Side-chain edits in a minibinder for a Rothia glyoxalase-family protein

The starting design is an 89-residue minibinder modeled against a glyoxalase/fosfomycin resistance/dioxygenase domain-containing protein from Rothia. All structures and binding outcomes here are computed, and none has been checked by experiment.

The target sequence, which may be one domain of the protein: MAQMNVYLSNHHGTTREAFDFYEKLFGAQRDGLIRYRDMADALKSAGMYKEEWGEKIAHTAIKFDNMTLMGSDVMNEEAPEGAPASFLVYSADSVPDADRVFAALSEGGTVLYPLEMQVWEAYDRCCIDRFGTAWEVMYEGQNL

The starting binder: RRERRFRVSGRLEGGRLRITLRDLDSDESYSMTIPKALFRHYIQLLRAKIRYLAYAISRAESEEELEELEERARALRARLRVIVRRARR

Backbone model:
């Protein structure tokens, strides 16, 4: 079944404070609170870690009945100027559904460089629509 | 140059997953070890980083910058692919 989620990228280093606030305000269930330090070994080999990032939040989420709000701290040197602070994430039911939705969203907008997987039926494309909203449209065929 | 060649391997050792990515063109190796309990969280972080690389690629101002960003993005997607396969098991 198709699902809409949201990923928030915090360029101010305040993801912990923001998600503590959202969790309490909405009464939503927290799902993880992972610092960059907690994953340092895995992140260093990919160039995604500096010691000054250690206490910043690599990933956290709060769950609602029908959506998940996710977030991380994104350091300025990781994101170009003007990078979206949020992505709406459409998790499609099928590749044809994902392709139909992405075509509609990207019409008149900007397709971001596709980093597509080639070895199985999967879909993962991003765009900024003609209204300035950033989207990820995905289908992986299996739950994570 | 257009298609980078990679060899990807993964081994589960004592509750941790060791993933090695060898770039067959540069002969460089990249490896990581992640606790199995954190697979789901790491998957979401990798997807977020790949989204920012995709945005950065769309804004690259030189061929040198573009090539560097694309290589990083392909390496991260290779890592994500292996981890997602492991998470499904």

The binder presents mainly its two helices. Helix 1 runs from R40, paired with target D31, across the target's strands to Y55, which lies against the target loop at P80 to P84. Helix 2 reaches target A46, M48, Y113, L115 and W120. Each mutant is made from the incumbent, the best design so far, and compared with it. Edited positions always belong to the binder.

Mutant 1. The edit is K to E at position 49, and the result is expected to be a much weaker binder. The lysine hydrogen-bonds to target Y36, rests against M48 and forms a salt bridge with E78. With glutamate, no reliable placement of the binder emerges. The likely cause is that an attraction to target E78 becomes a repulsion.

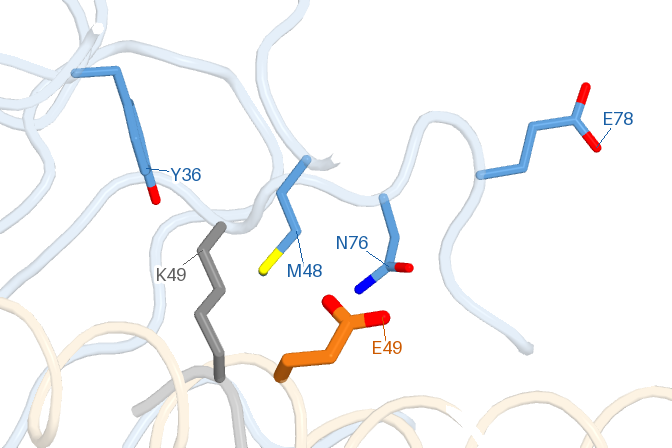
K to E at binder position 49 near target Y36, M48 and E78, with the old side chain in gray, the new one in orange and target residues in blue. In every panel, a dashed line is a polar contact in that particular model; a bond that most other predictions lack is treated as absent in the text.

Mutant 2. Changing R to Q at both positions 47 and 77 is strongly disfavored by the calculation. Binder R47 lies against target M138 and R77 against target L115, and without them the complex cannot be modeled with confidence. Glutamine is shorter and uncharged, so lost reach or lost charge could matter, at either position.

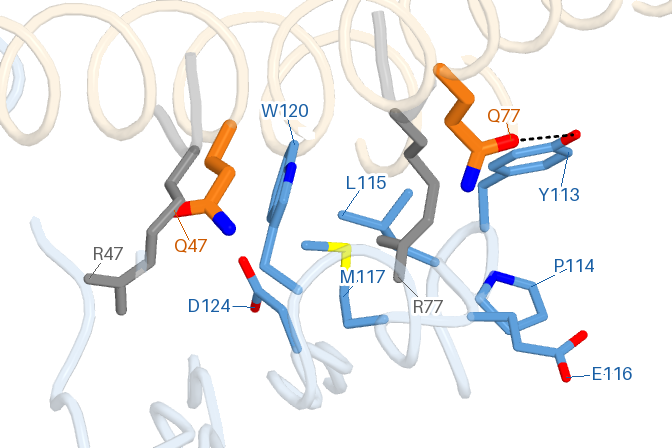
R to Q at binder positions 47 and 77, shown with target Y113, L115, W120 and D124.

Mutant 3. S to H at position 31, with Y to H at position 42, underperforms badly in silico. Binder S31 only grazes target S45, whereas Y42 covers target M39, A42 and L43 and hydrogen-bonds to the A42 backbone. The mutant has no dependable binding mode. A smaller, more polar ring may suit that greasy patch poorly, though added bulk at 31 could also be responsible.

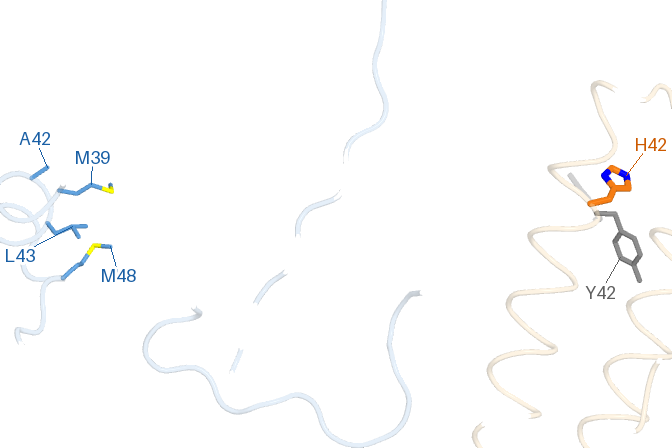
Y to H at binder position 42, beside target M39, A42 and L43.

Mutant 4. With S to T at both positions 31 and 58, the design is superior by the score and becomes the incumbent. Position 31 still just brushes target S45. Position 58 goes from skimming target L112 to sitting against it and hydrogen-bonding to the Y113 backbone. Binder A54 also gains target L115, while Y52 loses its hydrogen bond to target S9. Threonine offers a methyl as well as a hydroxyl, which plausibly suits a leucine beside exposed backbone, but neither edit is tested alone.

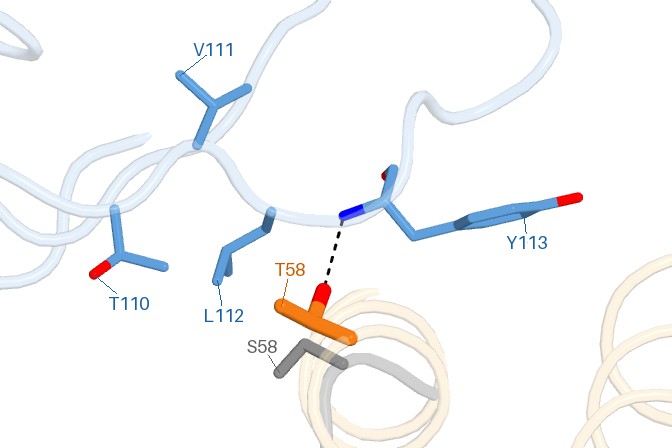
S to T at binder position 58, next to target L112 and Y113.

Mutant 5. R to Y at position 1 and V to M at position 84 together give what is expected to be a weaker binder. Position 1 has no lasting target contact either way. In the incumbent neither does V84, while the longer methionine reaches target E140. Binder R47 and R85 also gain target M138 and L144. These added contacts do not explain the decline.

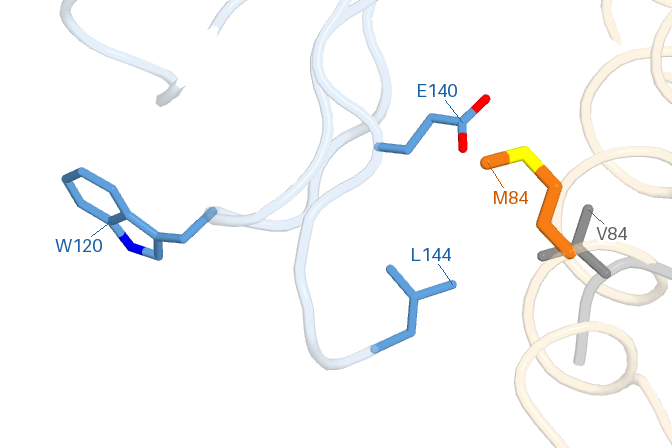
V to M at binder position 84, with target W120, E140 and L144.

Mutant 6. The pair Y to R at position 52 and R to A at position 81 is predicted to be highly damaging. Binder Y52 fits among target S9, V74, A79, P80 and A83, with hydrogen bonds to H11 and the P84 backbone. Binder R81 leans on target W120. The mutant's placement is uncertain, perhaps because a long cation fits poorly at 52, or because alanine cannot cover the tryptophan.

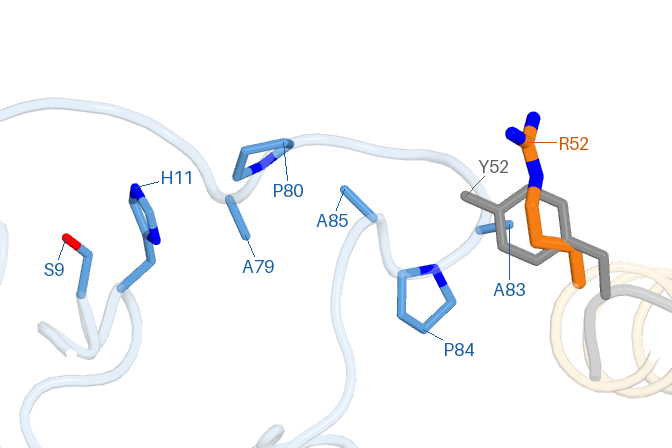
Y to R at binder position 52, among target S9, H11, P80 and P84.

Mutant 7. The pair Y to D at position 52 and R to A at position 85 is predicted to be advantageous, and this is the new incumbent. Aspartate gives up the tyrosine's hydrogen bonds and only grazes target S9, V74 and E78. Position 85 makes no stable contact before or after. Further along helix 1, H41 gains a hydrogen bond to target H59, Y42 gains one to the target A42 backbone, and L46 meets target M48. A shorter residue at 52 may let the helix settle better, though the edits are not separated. The tyrosine's many contacts appear dispensable.

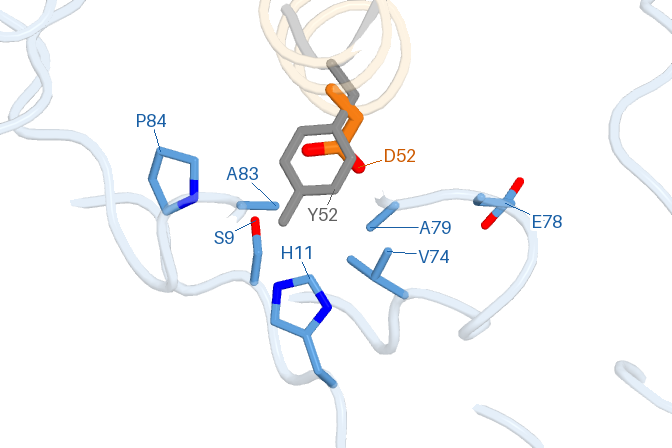
Y to D at binder position 52, with target S9, H11, V74 and E78.

Mutant 8. R to G at position 77, made alone, is inferior by the score. The arginine hydrogen-bonds to the target P114 backbone and lies along L115, and glycine does neither. The binder shifts, gaining contacts with target W120, Y7 and Y36 but losing hydrogen bonds to D41, H59 and A42. R77 probably helps hold the orientation, and glycine may also loosen helix 2.

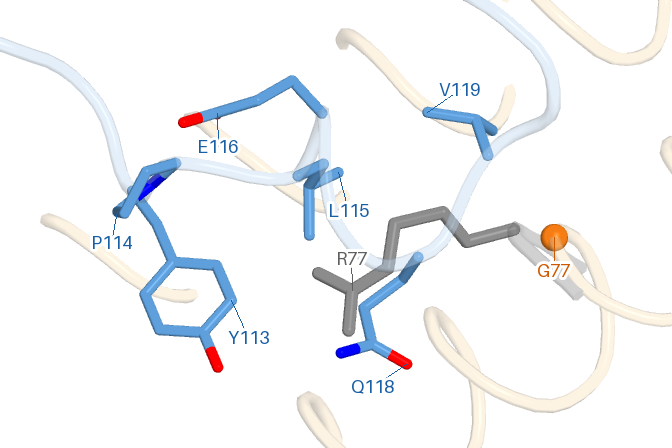
R to G at binder position 77, beside target P114 and L115.

Mutant 9. F to A at position 39 plus Y to F at position 42 is predicted to be tolerated, with about the same standing, so the incumbent stays. Position 39 has no steady hold on the target in either form. Binder F42 keeps target M39, A42 and L43 but lacks the hydroxyl for the backbone hydrogen bond. Elsewhere a contact with target P80 appears, and contacts with D31, I34 and D41 are lost. In this arrangement, the ring at 42 seems to matter more than its hydroxyl.

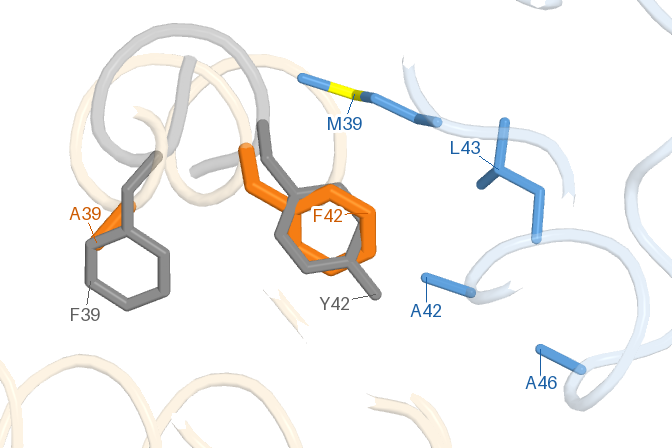
Y to F at binder position 42, from the mutant that also has F to A at 39, with target M39, A42 and L43.

Mutant 10. Combining Y to E at position 55 with R to K at position 77 yields what is expected to be a far weaker binder. Y55 spreads over target P80, G82, A83, P84, L112 and I128 and hydrogen-bonds to the G82 backbone. R77 holds target P114 and L115. No convincing complex remains. A carboxylate is a poor match for the nonpolar surface under Y55, and lysine keeps the charge at 77 but not arginine's hydrogen-bond geometry, so both may contribute.

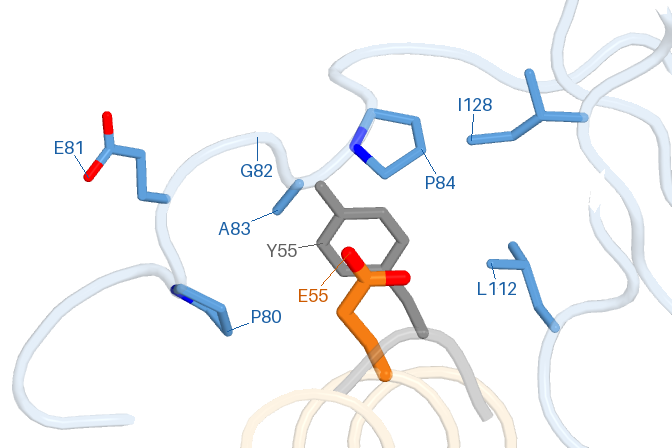
Y to E at binder position 55, against target P80, G82, P84, L112 and I128.

Mutant 11. The edits are Q to G at position 44 and R to E at position 77, and the calculation heavily disfavors them. Binder Q44 loses the side chain that meets target H59 and M70, while the charge at 77 is reversed near target P114, L115 and the acidic E116. The model finds no trustworthy docking. Every replacement of R77 has fared worse, although only the glycine isolates that position.

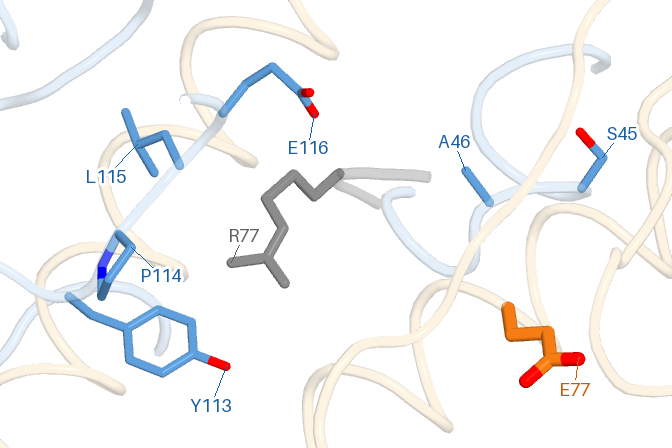
R to E at binder position 77, laid onto the earlier design's pose, with target P114, L115 and E116.

Mutant 12. R to V at position 18 with R to F at position 79 outperforms the incumbent by a wide margin in silico and replaces it. Position 18 has no persistent target contact in either design. R79 hydrogen-bonds to target S45 and touches A46, whereas F79 rests on target A42. The binder shifts: R4 bonds to the target S45 backbone and Y30 meets target D41 and K44, while L38 and H41 leave target I34 and T33 loses its bond to D41. A flat nonpolar ring may suit this alanine-bearing helix face, though valine could also help by favoring the binder's strand.

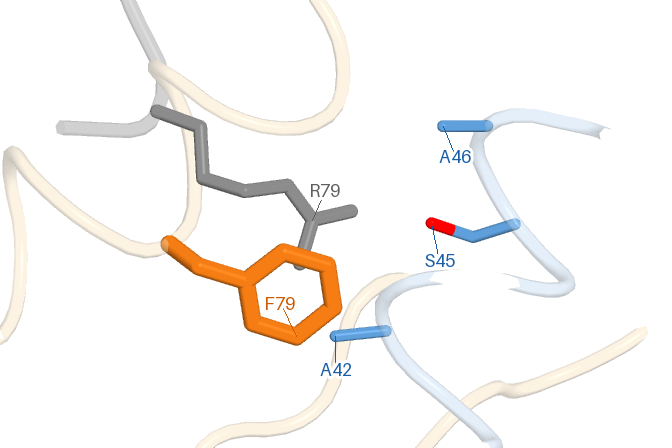
R to F at binder position 79, beside target A42, S45 and A46.

Mutant 13. R to F at position 51 and R to V at position 88 leave the score about level and are not carried forward. R51 touches target Y7, F87 and C126 and forms a salt bridge with E136. F51 trades Y7 and the bridge for target P84, L112 and A134. V88 meets target L144, where arginine only skimmed its surroundings, and binder R40 switches its salt bridge from target D31 to E140. Nonpolar contact at 51 may compensate for the lost charge pair.

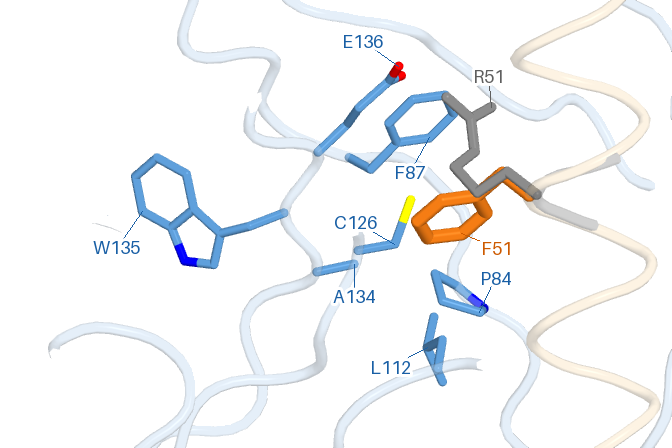
R to F at binder position 51, with target P84, F87, L112, C126 and E136.

Mutant 14. E to M at position 70 alongside L to D at position 76 is predicted to be severely damaging. Position 70 keeps target Y113. L76 nestles against target A46 and M48, but aspartate hardly reaches M48. The binder moves, and its R4 and Y30 contacts with the target helix disappear. A charge on this hydrophobic patch is the likelier cause, though it is not isolated.

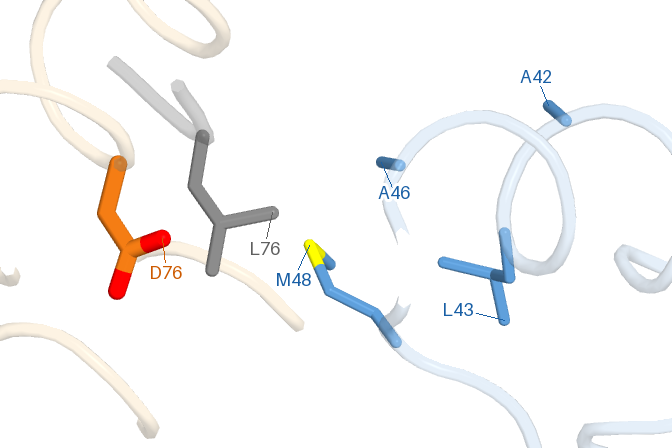
L to D at binder position 76, near target A46 and M48.

Mutant 15. Y to W at position 30 and Y to F at position 42 make the design far inferior by the score. Y30 lies along target D41, K44 and S45, but tryptophan keeps no steady contact. As the binder shifts, position 42 moves from target I34 to M39 and A42, and hydrogen bonds to target S45 and D41 are lost. Since F42 is tolerated in mutant 9, suspicion falls on the bulkier W30, although that comparison involves a different binding arrangement.

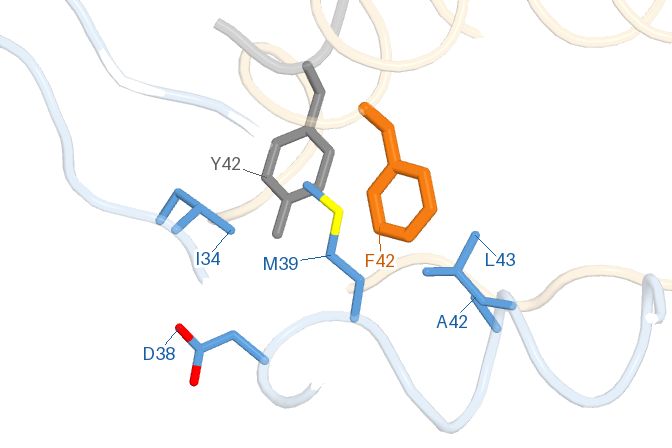
Y to F at binder position 42, with target I34, D38, M39 and A42.

Mutant 16. The single edit L to A at position 45 is favored by the calculation and takes over as incumbent. Leucine touches target I34, M39, A58 and H59, and alanine keeps all but H59. Binder H41 gains target G32 and I34, and Y42 hydrogen-bonds to the target D38 backbone, while R47 leaves target M138. The smaller side chain probably lets helix 1 sit closer.

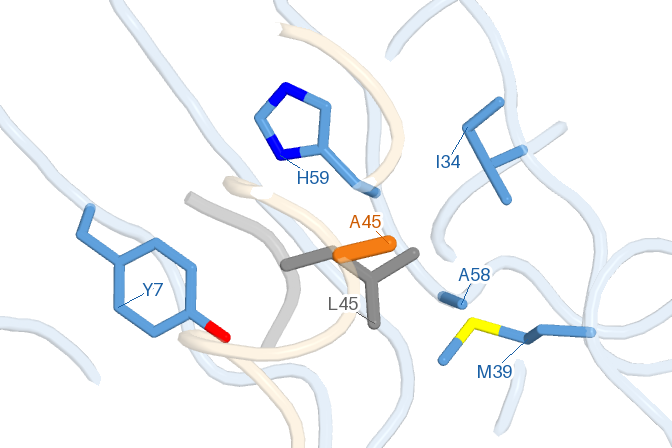
L to A at binder position 45, among target I34, M39, A58 and H59.

Mutant 16 is the overall best, with a confidently modeled interface, and is expected to be a much stronger binder than the start. It carries R to V at 18, S to T at 31 and 58, L to A at 45, Y to D at 52, R to F at 79 and R to A at 85.

Its sequence: RRERRFRVSGRLEGGRLVITLRDLDSDESYTMTIPKALFRHYIQALRAKIRDLAYAITRAESEEELEELEERARALRAFLRVIVARARR

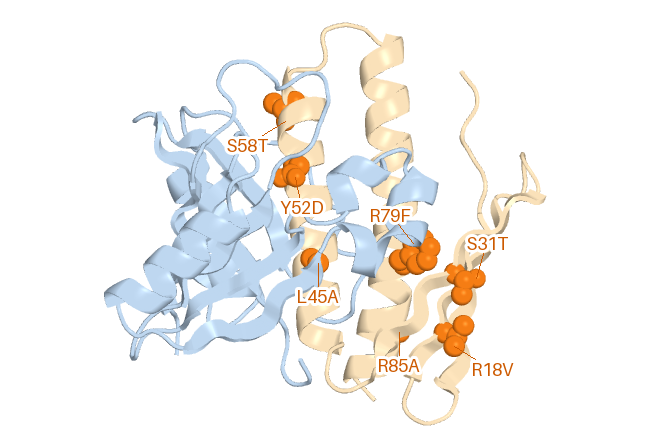
The whole final complex, with the target in pale blue, the binder in pale orange and side chains that differ from the start as orange spheres.

Along helix 1, the predictions favor a small residue at 45 against target I34, M39 and A58, and lysine at 49, which finally bonds to target Y36 and the D73 backbone. They also favor designs with a six-membered aromatic ring at 42, a short aspartate at 52, tyrosine at 55 on the target's P80 to P84 loop, and threonine at 58 beside target L112 and Y113. Position 51 appears to accept either arginine, pairing with target E136, or phenylalanine, covering the nonpolar residues nearby.

Against the target helix spanning D41 to A46, the favored designs place tyrosine at 30, leucine at 76 and phenylalanine at 79. Arginine at 77 is preferred wherever it is tested, although it shows no steady contact in the final model. The predictions argue against reversing the charge at 49 and, less directly because the edits come in pairs, against acids at 55 and 76 and tryptophan at 30. Overall they favor side chains that seem to let the whole binder seat well, even when this costs a position some of its own contacts.